# Designing a nanobody against an Acinetobacter SinR family protein

The target, a SinR family protein from Acinetobacter (possibly one domain of it): MAVYSISYDLYKEGQSYEALIKELKSFDSWCHLMKSYWLISTPKSADEIYEKLNKHLDKNDHVLVLQASKDFRGWLSLKGCDWIQEHI

The starting nanobody, numbered sequentially along the chain: QVQLVETGGGLVQAGGSLRLSCAASGNLDDVVGLGWFRQAPGKQRELVAAISFFGDTKYADSVKGRFTISRDNTKGSVYLQMNSLKPEDTAVYYCAARDSSPDDPPRFYWGRGTQVTVSS

Predicted structure:
Amino acid sequence: MAVYSISYDLYKEGQSYEALIKELKSFDSWCHLMKSYWLISTPKSADEIYEKLNKHLDKNDHVLVLQASKDFRGWLSLKGCDWIQEHI
Amino acid sequence: QVQLVETGGGLVQAGGSLRLSCAASGNLDDVVGLGWFRQAPGKQRELVAAISFFGDTKYADSVKGRFTISRDNTKGSVYLQMNSLKPEDTAVYYCAARDSSPDDPPRFYWGRGTQVTVSS
Repeated sequence: MAVYSISYDLYKEGQSYEALIKELKSFDSWCHLMKSYWLISTPKSADEIYEKLNKHLDKNDHVLVLQASKDFRGWLSLKGCDWIQEHI
Repeated sequence: QVQLVETGGGLVQAGGSLRLSCAASGNLDDVVGLGWFRQAPGKQRELVAAISFFGDTKYADSVKGRFTISRDNTKGSVYLQMNSLKPEDTAVYYCAARDSSPDDPPRFYWGRGTQVTVSS
């Protein structure tokens, strides 16, 4: 199991992203930290995660999947802090 | 719903120290920080110190080096150690919890306040 950060930039506001959100929530453990920034915990590789997400994105959309490390700092909600401490 | 209860206020001579405590209870899941504000009579309520759940801190310039905000291992307990107190520190001190919503102005939950009086 490893923790991955997932960031995205969708080209237009009116573009549907319901399928992307459903895919992100399909991982067993996830945390929606910011508007376009999620953490997930999964045995999958970054490439496997990217392939699952990219199915729902247009050619103009941007997405990044990066493995998170234990070296982190932030100012965020208690719920987000607890999730990170539990899974990372 | 967040409830905040302050303790530790009182009367102290200039140069003295006080330690304020705050117990926060209720659902803190969407709170992004805890802190202390103060309000002197006729003045606006001002930030004194804030702390994140990872331990980052912020201080008003007027209290840097004299006041220390801290948390214990519990999620809702926050403290303000006030050293080298001055008469200008006299105010009602309020414990505050900042909501995670992106509202402008930010939303806070407030305690009832505790009086700190510094005599010369």

All structures and binding effects here are computational predictions that experiments would have to confirm.

## CDR2 and CDR3

What happens when the nanobody receives A50→I + D99→Y, in CDR2 and CDR3 respectively? The mutant is predicted to bind much more tightly and becomes the incumbent, the best design so far. I50 lies against target W75 as alanine did, with more hydrophobic surface to offer the indole ring. Position 99 makes no lasting contact before or after. Elsewhere, binder P102 now meets target H32 and M34, while binder F54 leaves target G74. Better packing or a repositioned CDR3 could explain the gain, but neither replacement can be credited alone.

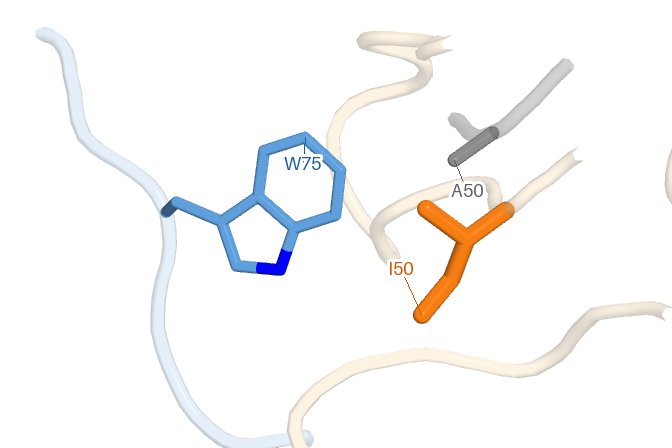
A50→I beside target W75, with the old side chain gray, the new one orange and target residues blue. Only one of the repeated predictions is pictured each time, with dashes for its possible hydrogen bonds; the text follows the consensus of the predictions, so the two can differ.

Does F54→L help or hurt in CDR2? Predicted binding is tighter, and this mutant takes over as incumbent. Phenylalanine touched target F72, C81 and Q85. Leucine keeps only C81, but adds a backbone hydrogen bond to target R73, and binder V32 now rests against target W75. The smaller hydrophobic side chain may let the loop settle closer.

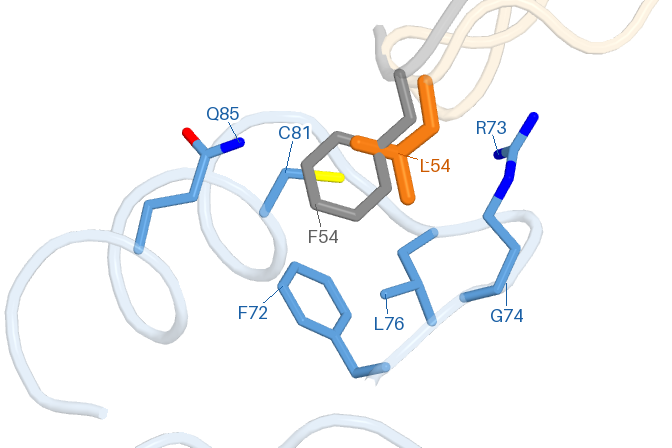
F54→L with target F72, R73, G74, L76, C81 and Q85.

## CDR1 and CDR2 along the target's W75–K79 stretch

How does D30→I fare in CDR1? It is predicted to bind much more weakly. The aspartate formed a salt bridge with target K79, which isoleucine cannot do. The mutant has no reliably modelled binding position, so the importance of that charge pair is an inference.

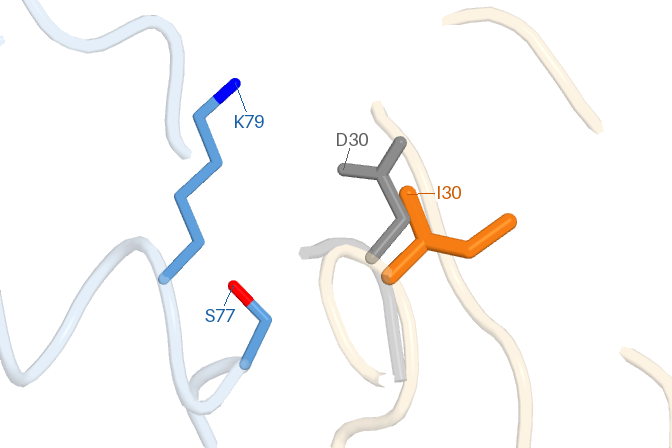
D30→I near target S77 and K79.

What about F53→V + G55→F, both in CDR2? Weaker binding is predicted, and the incumbent stays. Valine retains phenylalanine's contact with target L78 and also reaches C81, while position 55 stays clear of the target. The contacts do not explain the loss. Either the missing ring at 53 or the loss of glycine's flexibility could be responsible.

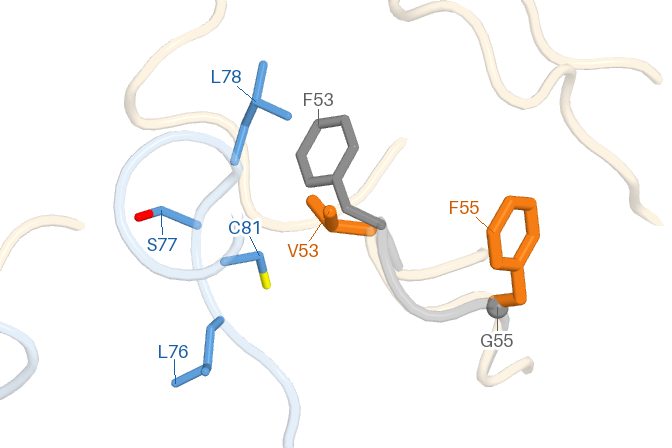
F53→V + G55→F with target L76, S77, L78 and C81.

Where does L54→P + K58→V take the same loop? This mutant is expected to bind far more weakly, and it cannot be placed on the target with confidence. L54 supplied the backbone hydrogen bond to target R73 and touched C81, while K58 lay against target W75. Proline constrains the backbone and lacks an amide hydrogen, and valine lacks lysine's reach, so either could do the damage.

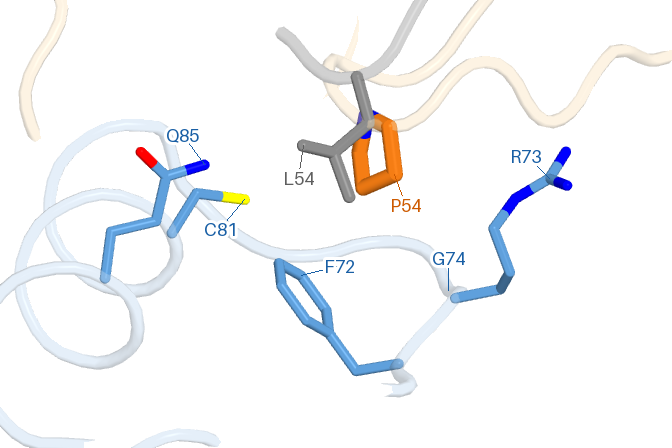
L54→P with target F72, R73, G74, C81 and Q85.

What follows from D29→T + V32→S in CDR1? Predicted binding is about the same, and the incumbent is kept. The backbone hydrogen bonds survive, from binder position 29 to target K79 and from 32 to target W75. Gone is the packing of D29 against K79 and of V32 against target W75, L76 and S77. Meanwhile binder R98 meets W75, and binder P102 gains contact with target L33 and a backbone hydrogen bond to K35. These CDR3 gains may offset the losses.

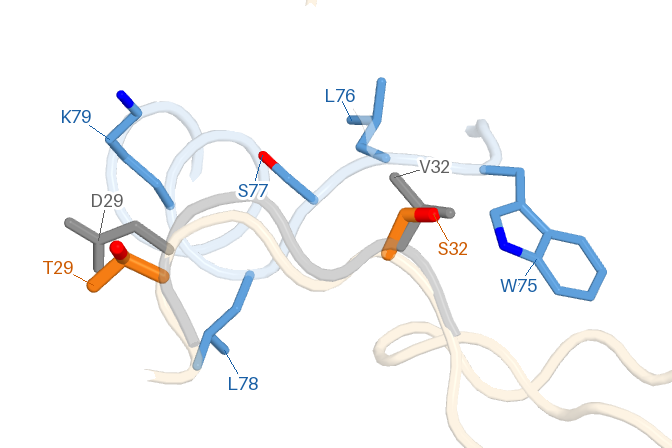
D29→T + V32→S with target W75, L76, S77, L78 and K79.

And S52→I, in CDR2? The mutant is predicted to bind much more weakly. Isoleucine touches target W75 as serine did, but binder V32 and I50 both lose that ring, and binder L54 loses its hydrogen bond to target R73. New contacts, of binder F53 with target S77 and of L54 with target F72 and R73, do not compensate. The branched side chain probably crowds its neighbors away from the tryptophan.

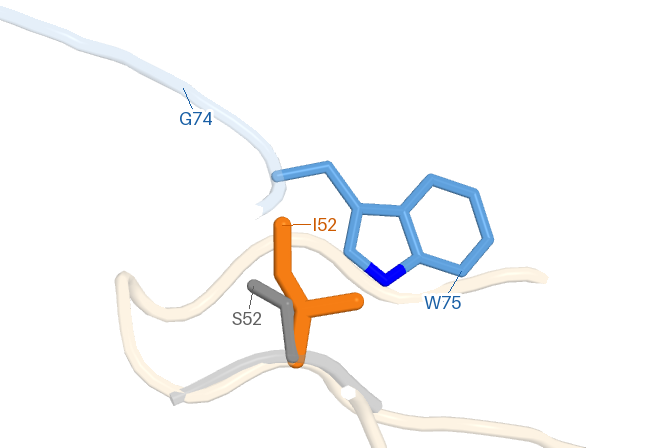
S52→I beside target G74 and W75.

What do the tyrosines of L28→Y + F53→Y bring to CDR1 and CDR2? They bring much weaker predicted binding. Y28 rests on target L78, which leucine only grazed. Y53 keeps L78, adds target C81 and hydrogen-bonds to target D82. However, K75 in the binder's framework loses its salt bridge with D82. The new hydroxyl may compete for that carboxylate, though the effects of the two replacements cannot be separated.

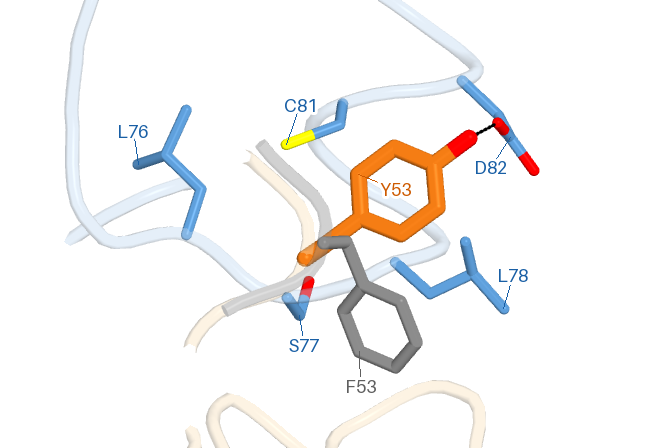
F53→Y with target L76, S77, L78, C81 and D82.

## CDR1 opposite target K79

How does the nanobody respond to D29→W? It is predicted to bind far more weakly. Tryptophan keeps the aspartate's backbone hydrogen bond and packing with target K79, and extends to target L78 and D82. More contact is evidently no guarantee of a better prediction, and the ring may be too bulky here.

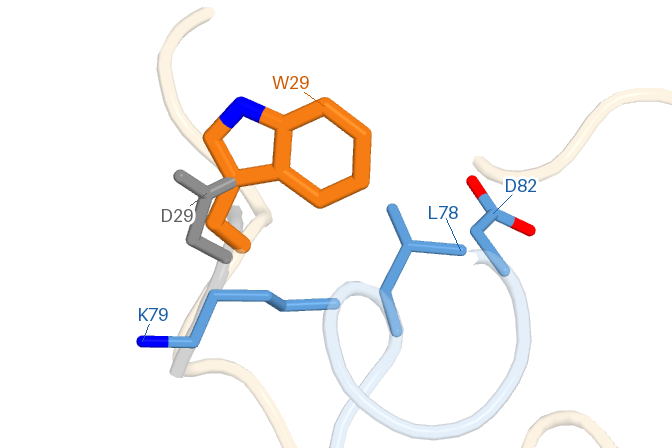
D29→W with target L78, K79 and D82.

Is D29→Y any different? Again the predicted binding is much weaker. Tyrosine makes the same contacts with target K79 as aspartate, so these offer no explanation. Lost charge alone seems insufficient, since threonine was tolerated alongside V32→S. A preference for small, polar side chains would fit all three results.

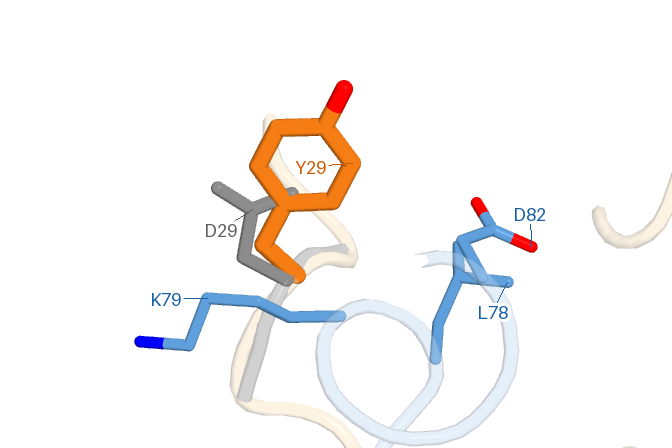
D29→Y with target L78, K79 and D82.

## The loops around target R73, L78 and K79

What comes of I51→V + G55→E in CDR2? The predicted binding hardly changes, and the incumbent remains. Position 51 only brushes target W75 with either side chain, and position 55 still has no stable contact. Both appear peripheral, and glycine at 55 is not indispensable.

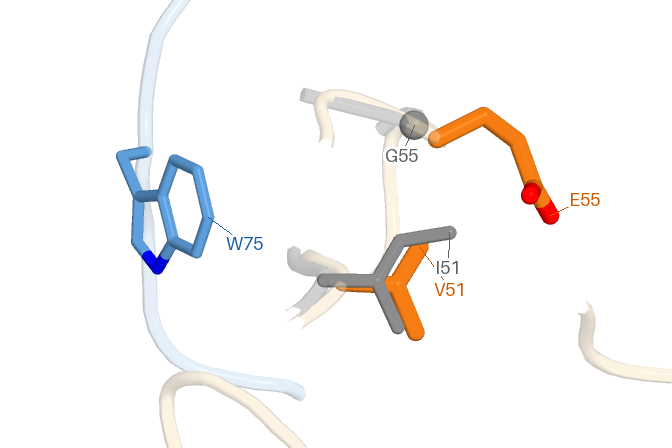
I51→V + G55→E with target W75.

What does L54→E do, one position along from 55? Binding is predicted to be much weaker, with no dependable model of the complex. Leucine lay against target C81, in a spot that also accepted phenylalanine. A carboxylate probably pays too much to shed its water there, even with target R73 nearby.

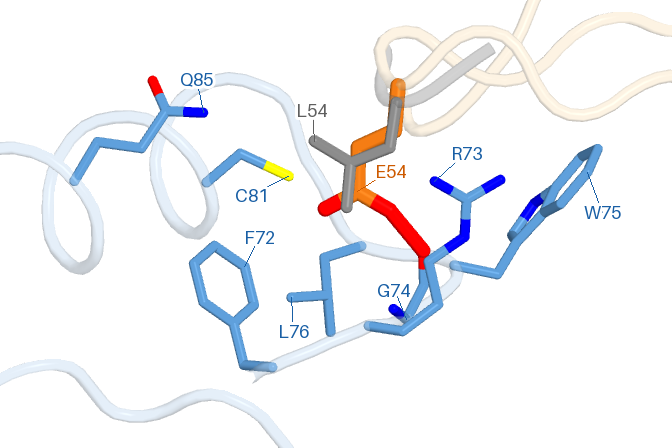
L54→E with target F72, R73, G74, W75, L76, C81 and Q85.

How does F53→L + P102→T, spanning CDR2 and CDR3, compare with the incumbent? It is expected to bind far more weakly, and its placement on the target is uncertain. The replacements remove the ring that met target L78 and the proline that met target H32 and M34. Every mutant lacking F53 has fallen behind, but each carries a second replacement, so the case for phenylalanine is only suggestive.

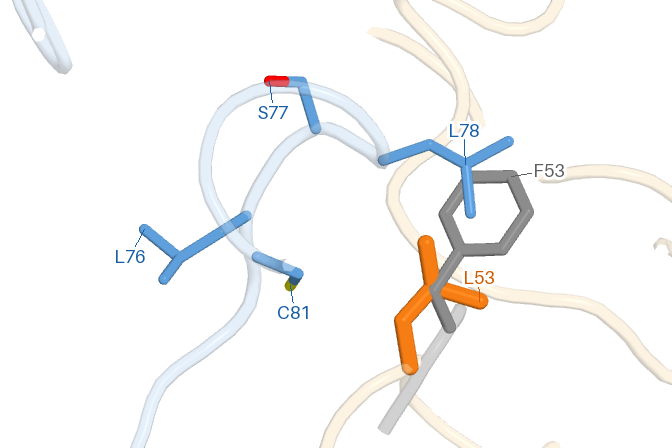
F53→L with target L76, S77, L78 and C81.

Back in CDR1, what of D29→I? Much weaker binding is predicted. No trustworthy arrangement emerges to show whether the aspartate's backbone hydrogen bond and packing with target K79 persist. Isoleucine branches like threonine but is larger and has no hydroxyl, which fits the inferred preference for a small, polar residue.

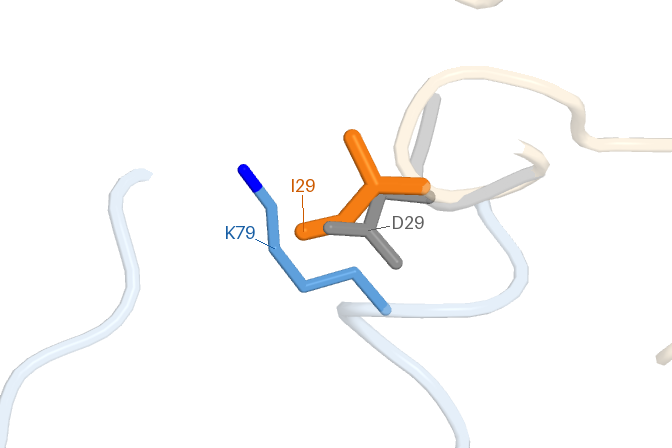
D29→I near target K79, with the mutant laid onto the earlier design's pose.

What is the effect of S101→P in CDR3? The mutant is predicted to bind more tightly and becomes the incumbent. Neither serine nor proline holds a contact with the target, so contacts do not account for the gain. Proline may stiffen the loop in a shape that presents neighboring P102 to target H32 and M34.

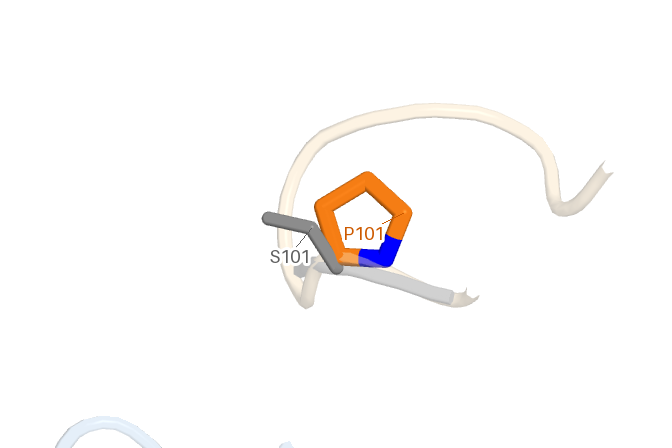
S101→P, with no target residue close enough to be drawn.

What does D56→N do in CDR2? Compared with the new incumbent, it is predicted to bind more weakly. The salt bridge to target R73 becomes a hydrogen bond, another hydrogen bond forms to the backbone of target G74, and contact with target W75 remains. Since the side chains are nearly the same size, the negative charge is probably what matters.

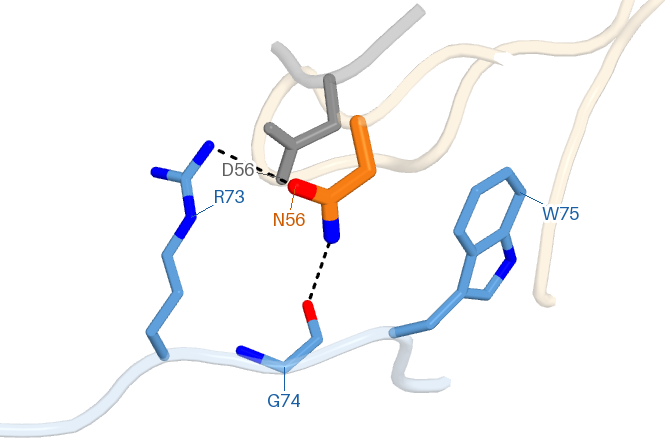
D56→N with target R73, G74 and W75.

## The whole interface

The best design carries A50→I + F54→L + D99→Y + S101→P. It is predicted to bind much more tightly than the starting nanobody, through a confidently modelled interface.

Its sequence: QVQLVETGGGLVQAGGSLRLSCAASGNLDDVVGLGWFRQAPGKQRELVAIISFLGDTKYADSVKGRFTISRDNTKGSVYLQMNSLKPEDTAVYYCAARYSPPDDPPRFYWGRGTQVTVSS

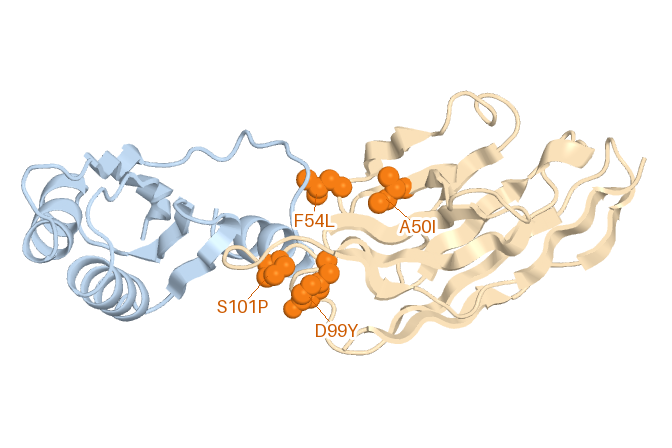
The whole final complex, with the target pale blue, the binder pale orange and side chains that differ from the start as orange spheres.

What does this target want from a binder? The predictions favor surrounding target W75 with binder V32, I50, D56 and K58, while keeping position 52 small. They favor a hydrophobic residue at binder 54 against target C81, leucine more than phenylalanine, and tentatively F53 against target L78.

The favored designs also pair charges: binder D30 with target K79, binder D56 with target R73, and binder K75 with target D82. CDR1 anchors through backbone hydrogen bonds at 29, 31 and 32, with a small, polar side chain preferred at 29. In CDR3, the predictions favor proline at 101, in a loop that sets P102 against target H32 and M34 and lets D103 hydrogen-bond to target Y17.

They argue against aromatic or bulky hydrophobic residues at binder 29, crowding at 52, an acidic side chain at 54, and removing the negative charge at 30 or 56.